Mutating a nanobody against the ribonuclease VapC9

The nanobody covered a mostly helical surface of the ribonuclease VapC9 from Archaeoglobus fulgidus, where a patch of aromatic and aliphatic side chains lay among lysines and an arginine. Every structure and every effect on binding described here came from computation, and none from experiment. Residues are numbered sequentially along each chain, not by an antibody scheme.

Target sequence: MEADRGRNNKVRCAVVDTNVLMYVYLNKADVVGQLREFGFSRFLITASVKRELEKLEMSLRGKEKVAARFALKLLEHFEVVETESEGDPSLIEAAEKYGCILITNDKELKRKAKQRGIPVGYLKEDKRVFVELLD

Starting nanobody: QLQLVESGGGLVQAGGSMRLSCAASGSIIDDVMGWHRQAPGKQRELVAAILDDAASYDDSVKGRFTISRDNTKNTVYLQMNSLKVEDTAVYYCARLNLFNIDAVDYWGQGTQVTVSS

Predicted structure:
Amino acid sequence: MEADRGRNNKVRCAVVDTNVLMYVYLNKADVVGQLREFGFSRFLITASVKRELEKLEMSLRGKEKVAARFALKLLEHFEVVETESEGDPSLIEAAEKYGCILITNDKELKRKAKQRGIPVGYLKEDKRVFVELLD
Amino acid sequence: QLQLVESGGGLVQAGGSMRLSCAASGSIIDDVMGWHRQAPGKQRELVAAILDDAASYDDSVKGRFTISRDNTKNTVYLQMNSLKVEDTAVYYCARLNLFNIDAVDYWGQGTQVTVSS
Repeated sequence: MEADRGRNNKVRCAVVDTNVLMYVYLNKADVVGQLREFGFSRFLITASVKRELEKLEMSLRGKEKVAARFALKLLEHFEVVETESEGDPSLIEAAEKYGCILITNDKELKRKAKQRGIPVGYLKEDKRVFVELLD
Repeated sequence: QLQLVESGGGLVQAGGSMRLSCAASGSIIDDVMGWHRQAPGKQRELVAAILDDAASYDDSVKGRFTISRDNTKNTVYLQMNSLKVEDTAVYYCARLNLFNIDAVDYWGQGTQVTVSS
């Protein structure tokens, strides 16, 4: 019954690669809203990747700088988690630790996540969120 | 409820300059603010946006328009230089939705800018 499924489901979470969040500004992609429609209501980022975005934003110009500022502002609504690893590996570490889906357009990162049994999603055409089901 | 009131519009000759103001009824310091315009028979379009000190512009106005803000007055400005007849439109101040910039949280009432040749 639907009621039993609802009572047994945990709140679903997503670790979102900051490059995906930049498309909120760059391509008007409603990333968080689409993820909520898929049932994800907790959003995580690693402290390592957030720091990397902060440093990157300082060196950017034009539309990319604004996009990075948007992404950083969006991250104020995310849970920031600590990891032992840094950079892209930290996103996989966090997704595995907290049982989250990983949202990224990076083909290598998606491949590595799948190898560890982490569900993945991405932006198709830099706008529409797709979630890949694990077999 | 945030209210946005535009002023400064009017009639100006091509090549001229004009400054629009947008007074907000509350603090906008943490907000994404923008200016849209709607020319006769056209869809409303985003012209400029500002978050903190970072500004973005539509290609049609880049180099001619400057968006700025004065947080102590809760006011957003649009300085328009080298005005062209095609800049004729109703200009709207807006607070943009952070999660979906196609969605506007609050619109102003608009101010008419008419550029004569």

The nanobody's CDR1 loop met target Phe70 and Lys73, while CDR2 lay against target Tyr25, Val66, Arg69 and Phe70. CDR3 set Leu98, Phe99 and Ile101 on the hydrophobic patch around target Phe70 and Leu74. Each design was built on, and compared with, the best sequence up to that point, called the parent sequence. All mutations were in the nanobody.

The first design changed serine 56 to aspartate in CDR2 and alanine 103 to glutamate in CDR3. Ser56 had hydrogen-bonded to target Tyr25 and rested against Val66, whereas Ala103 had no lasting contact. The pair was predicted to boost binding and became the parent sequence. Asp56 kept the serine's contacts and also reached target Lys63, whose positive charge may suit a carboxylate. Glu103 stayed off the target, but neither mutation was tested alone.

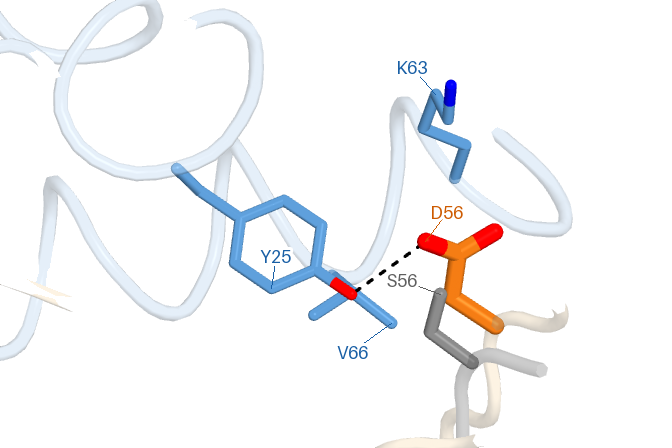
Serine 56 to aspartate beside target Tyr25, Lys63 and Val66, with the old side chain gray, the new one orange and target residues blue. These views use one predicted model apiece and draw its polar contacts as dashes; the text counts only contacts that most of the models share.

Leucine 96 to isoleucine altered a CDR3 residue that had no stable contact with the target. Predicted binding was essentially unchanged, and the parent sequence was retained. Ile96 did not engage the target either.

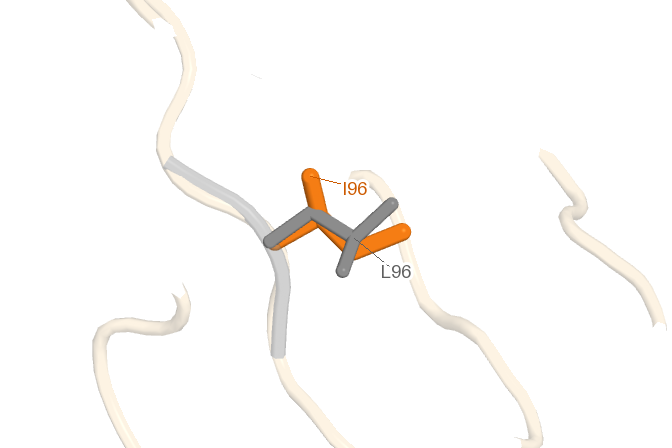
Leucine 96 to isoleucine, with no target residue near enough to draw.

In CDR2, alanine 55 to threonine replaced a residue that only grazed target Gly62, Lys63 and Val66. The mutation was computed to be slightly favorable and was carried forward. Thr55 brushed the same residues, so the contacts did not explain the small gain.

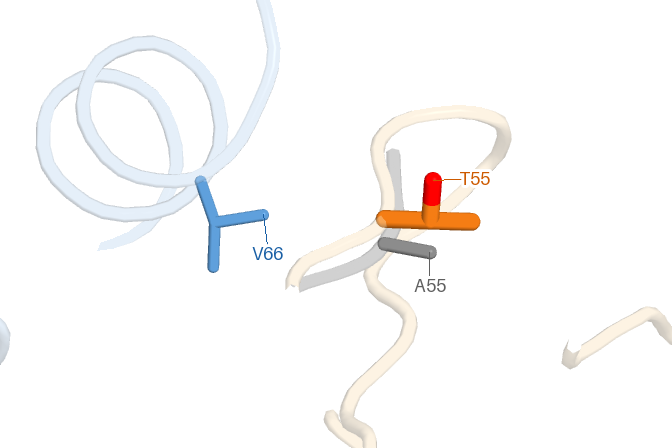
Alanine 55 to threonine beside target Val66.

The next design combined aspartate 53 to tyrosine with threonine 55 to tyrosine. Asp53 had formed a salt bridge from CDR2 to target Arg69, while Thr55 sat at the edge of the interface. Predicted binding was weaker, and both mutations were dropped. Tyr53 found no steady partner, and Tyr55 remained peripheral. Target Arg69 also lost its contact with nanobody Ala54 and a hydrogen bond to the backbone of Leu51. The looser hold on this arginine probably outweighed a new salt bridge between nanobody Asp102 and target Lys127.

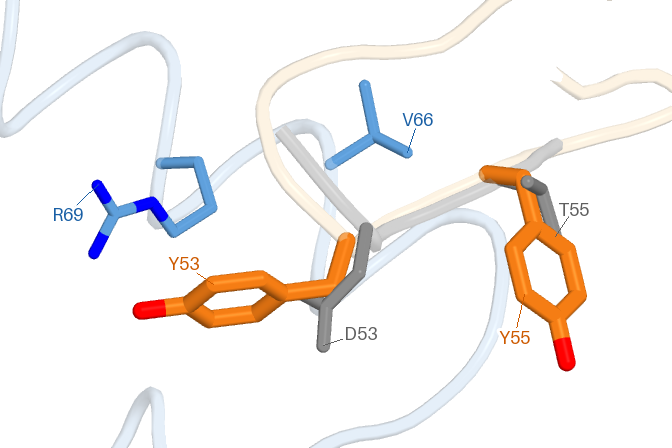
Aspartate 53 and threonine 55 to tyrosine, with target Val66 and Arg69.

Threonine 55 to alanine was then paired with aspartate 56 to alanine. Thr55 had skimmed the target, and Asp56 had hydrogen-bonded to target Tyr25 while lying against Lys63 and Val66. This design was predicted to diminish binding greatly and was set aside. Ala56 still met Lys63 and Val66 but lost Tyr25, and the bond from the nanobody's Leu51 backbone to target Arg69 disappeared. A methyl group cannot hydrogen-bond, which may explain part of the combined loss.

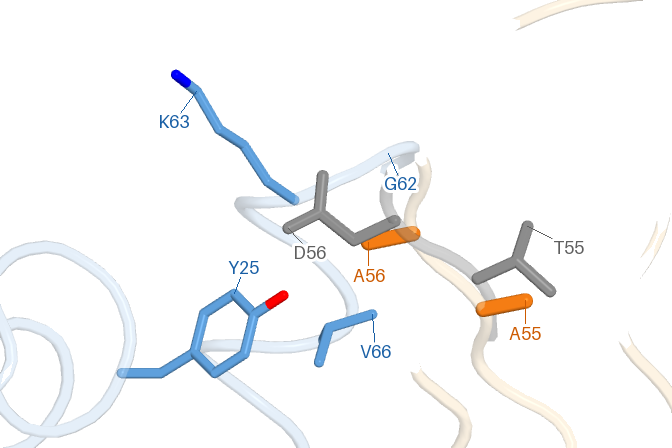
Threonine 55 and aspartate 56 to alanine, with target Tyr25, Gly62, Lys63 and Val66.

Another design changed aspartate 30 to glutamate in CDR1 and alanine 54 to tyrosine in CDR2. In the parent sequence, Asp30 lightly touched target Lys73, and Ala54 nestled against target Lys65, Val66 and Arg69. The pair was computed to be strongly unfavorable and was not kept. Glu30 formed a salt bridge with Lys73 and Tyr54 hydrogen-bonded to target Glu57, among other gains. However, Glu30 lay near target Glu76, nanobody Glu103 came near target Asp30, and Arg69 lost its bonds to nanobody Leu51 and Asp53. Repulsion between acids and disruption around the arginine plausibly cost more than the new bonds returned.

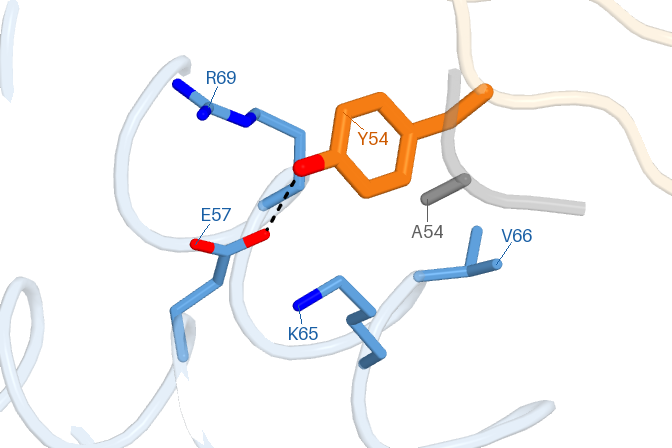
Alanine 54 to tyrosine, with target Glu57, Lys65, Val66 and Arg69.

Valine 32 to proline in CDR1 was tried together with leucine 96 to isoleucine. Nanobody Val32 had rested on target Phe70, and Leu96 had no steady partner. Predicted binding was much stronger, making this the new parent sequence. Both Pro32 and Ile96 now lay against Phe70. Since Ile96 alone had made no clear difference, the proline appeared to matter, by itself or in cooperation with it. Its ring restricts the backbone and may have helped both side chains settle around the phenylalanine.

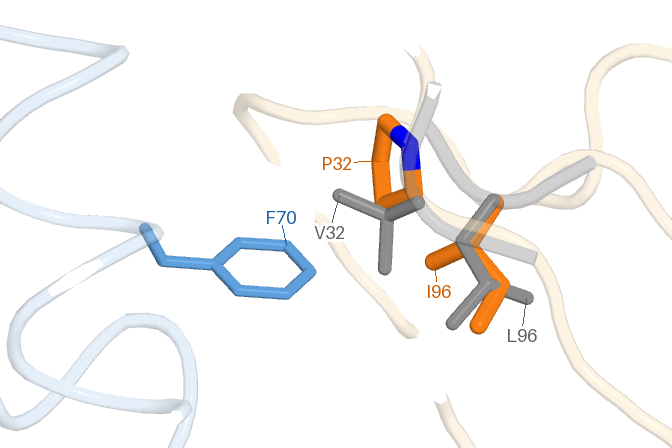
Valine 32 to proline and leucine 96 to isoleucine, with target Phe70.

Phenylalanine 99 to tyrosine added a hydroxyl to a CDR3 ring that touched target Val32, Leu74 and His77. The computed effect was about neutral, so Phe99 stayed. Tyr99 kept Val32 and Leu74 but not His77, suggesting that an aromatic ring on those hydrophobic residues supplied most of this position's value.

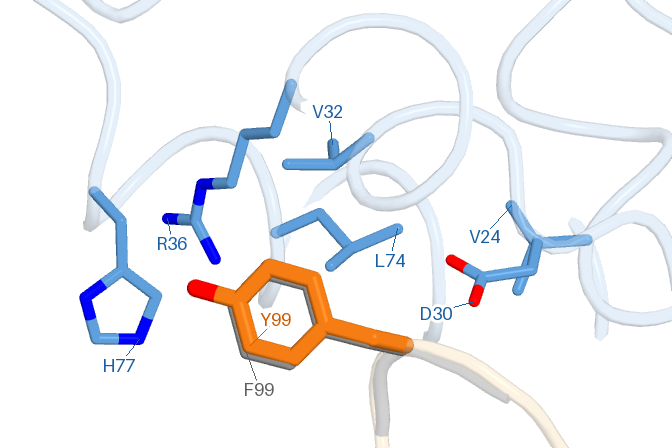
Phenylalanine 99 to tyrosine, with target Val24, Asp30, Val32, Arg36, Leu74 and His77.

Aspartate 56 to tryptophan replaced the hydrogen-bond partner of target Tyr25, which also contacted Lys63 and Val66. It was predicted to diminish binding sharply and was discarded. Trp56 leaned on Tyr25 and Lys63 but lost the hydrogen bond and Val66, as though the indole were too bulky to sit in the same place.

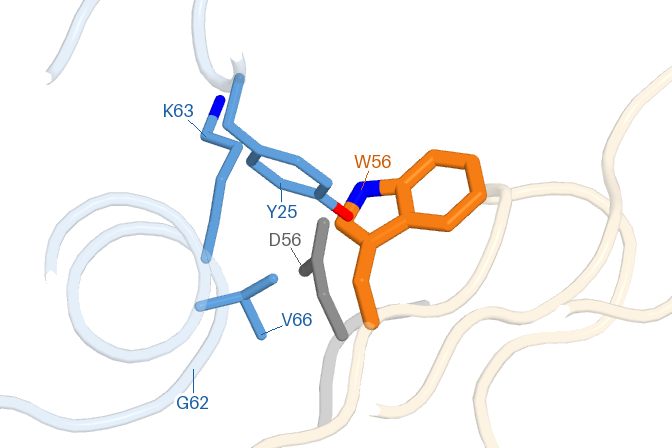
Aspartate 56 to tryptophan, with target Tyr25, Gly62, Lys63 and Val66.

Aspartate 56 to alanine, this time alone, removed the carboxylate that bonded to target Tyr25. Predicted binding was weaker, and the parent sequence stood. Ala56 still touched target Tyr25, Lys63 and Val66, which pointed to the missing hydrogen bond and charge as the likely cost. Nanobody Asp53 also came near target Glu57, possibly adding repulsion.

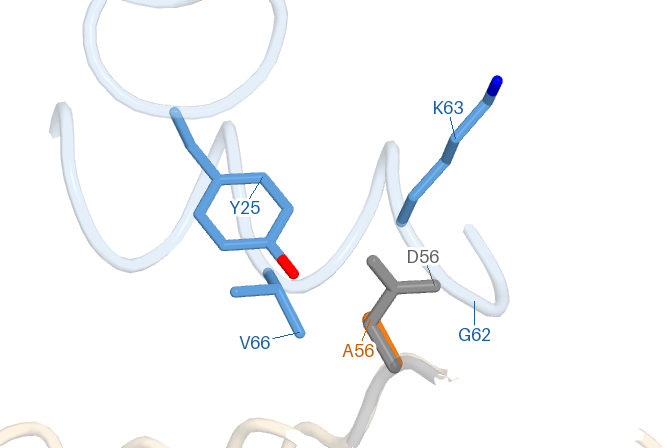
Aspartate 56 to alanine, with target Tyr25, Gly62, Lys63 and Val66.

Aspartate 56 to phenylalanine exchanged the same partner of target Tyr25 for a nonpolar ring. The mutation was computed to be highly unfavorable and was not adopted. Like tryptophan, Phe56 met target Tyr25 and Lys63 without the hydrogen bond or Val66. In addition, nanobody Leu51 lost its backbone bond to target Arg69, and Ala54 parted from target Lys65. Both aromatics fared worse than alanine, so bulk seemed to add a penalty beyond the loss of polarity.

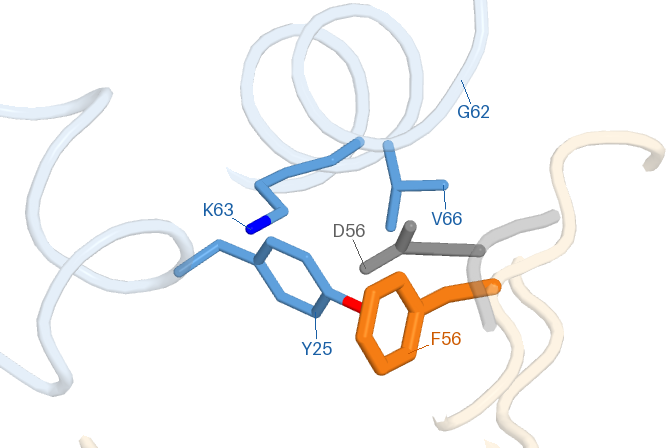
Aspartate 56 to phenylalanine, with target Tyr25, Gly62, Lys63 and Val66.

In CDR3, phenylalanine 99 to leucine was combined with isoleucine 101 to asparagine. Phe99 had covered target Val32, Leu74 and His77, and Ile101 had lain against target Tyr25, Lys28 and Phe70. Predicted binding was far weaker, and neither mutation was retained. Both new residues made only glancing contact, and neighboring Leu98, Asn100 and Asp102 lost packing too. A smaller side chain together with a polar one probably left the hydrophobic patch poorly covered, and a new salt bridge from nanobody Glu103 to target Lys28 did not make up for it.

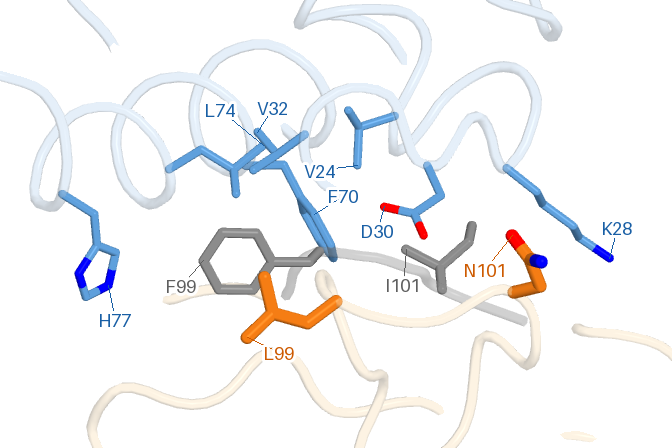
Phenylalanine 99 to leucine and isoleucine 101 to asparagine, with target Val24, Lys28, Asp30, Val32, Phe70, Leu74 and His77.

A CDR2 design changed leucine 51 to isoleucine and alanine 54 to phenylalanine. Leu51 had contacted target Arg69, Phe70 and Lys73, with its backbone bonded to Arg69, and Ala54 had touched target Lys65 and Val66. The pair was predicted to diminish binding greatly and was left behind. Ile51 kept the packing without the hydrogen bond, while Phe54 lay against target Glu57, Lys65 and Arg69. Nanobody Asp30 and Asp53 lost their salt bridges, and Ile101 left target Phe70. As with Tyr54, a large ring may have displaced the loop, although neither aromatic was tested alone.

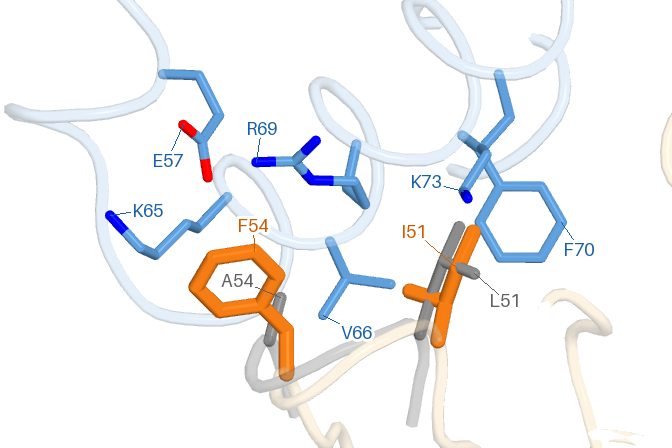
Leucine 51 to isoleucine and alanine 54 to phenylalanine, with target Glu57, Lys65, Val66, Arg69, Phe70 and Lys73.

Isoleucine 29 to aspartate in CDR1 came with aspartate 102 to alanine in CDR3. Ile29 had no persistent contact, whereas Asp102 had formed a salt bridge with target Lys28. Predicted binding stayed about level, and the parent sequence was kept. Neither new residue engaged the target. The salt bridge may have been worth little, as is common for ion pairs exposed to water, unless Asp29 offset its loss.

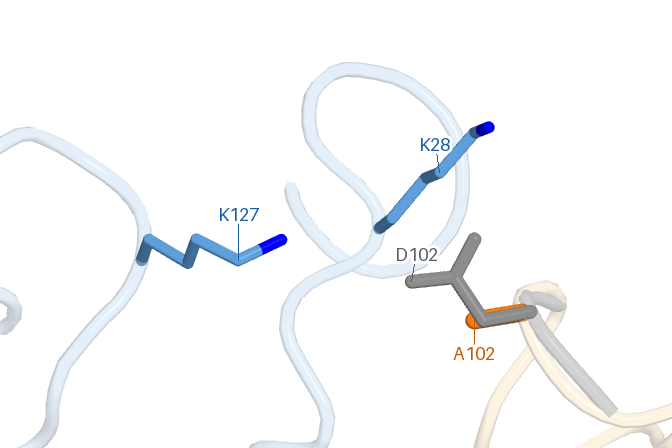
Aspartate 102 to alanine, with target Lys28 and Lys127.

Aspartate 102 to glutamate lengthened the acidic side chain that paired with target Lys28. It was predicted to boost binding slightly and was adopted. Glu102 still rested against Lys28 but made its salt bridge with target Lys127, which the extra methylene perhaps brought within easier reach.

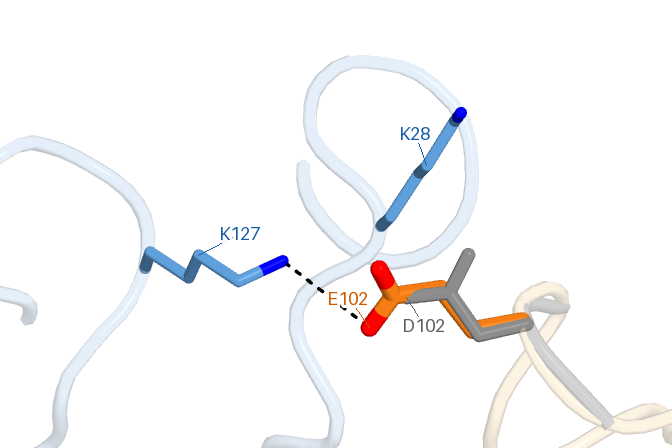
Aspartate 102 to glutamate, with target Lys28 and Lys127.

That design was the best overall, carrying Pro32, Thr55, Asp56, Ile96, Glu102 and Glu103. Its interface was modelled with confidence, and its predicted binding was much stronger than that of the starting nanobody.

Final nanobody: QLQLVESGGGLVQAGGSMRLSCAASGSIIDDPMGWHRQAPGKQRELVAAILDDATDYDDSVKGRFTISRDNTKNTVYLQMNSLKVEDTAVYYCARINLFNIEEVDYWGQGTQVTVSS

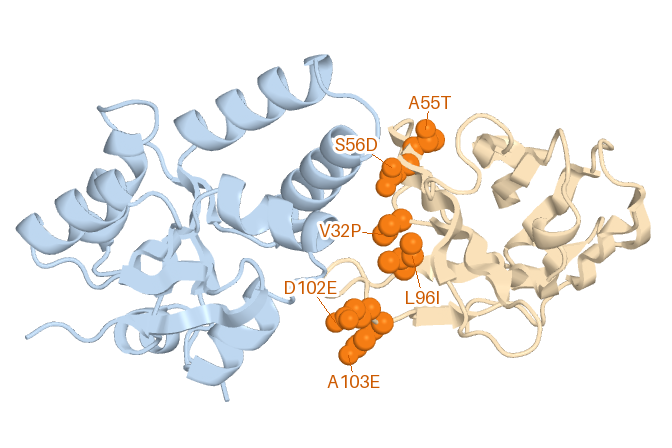
The final complex, with the target pale blue, the nanobody pale orange and side chains that differ from the start as orange spheres.

Taken together, the predictions favored close hydrophobic cover of target Phe70 and Leu74. The nanobody supplied it through Leu51, Leu98, Ile101 and an aromatic residue at position 99, and the largest gain came from Pro32 together with Ile96. Around that center they favored acidic side chains facing the target's basic rim: Asp30, Asp52 and Asp53 toward target Arg69 and Lys73, and a compact, hydrogen-bonding aspartate at position 56 beside target Tyr25 and Lys63. Threonine at position 55 and glutamate at 102 were small refinements. The predictions disfavored alanine and especially large aromatics at position 56, as well as designs that put rings at 53 and 55 or at 54, brought acids near the target's own, or traded Phe99 and Ile101 together for smaller or polar residues.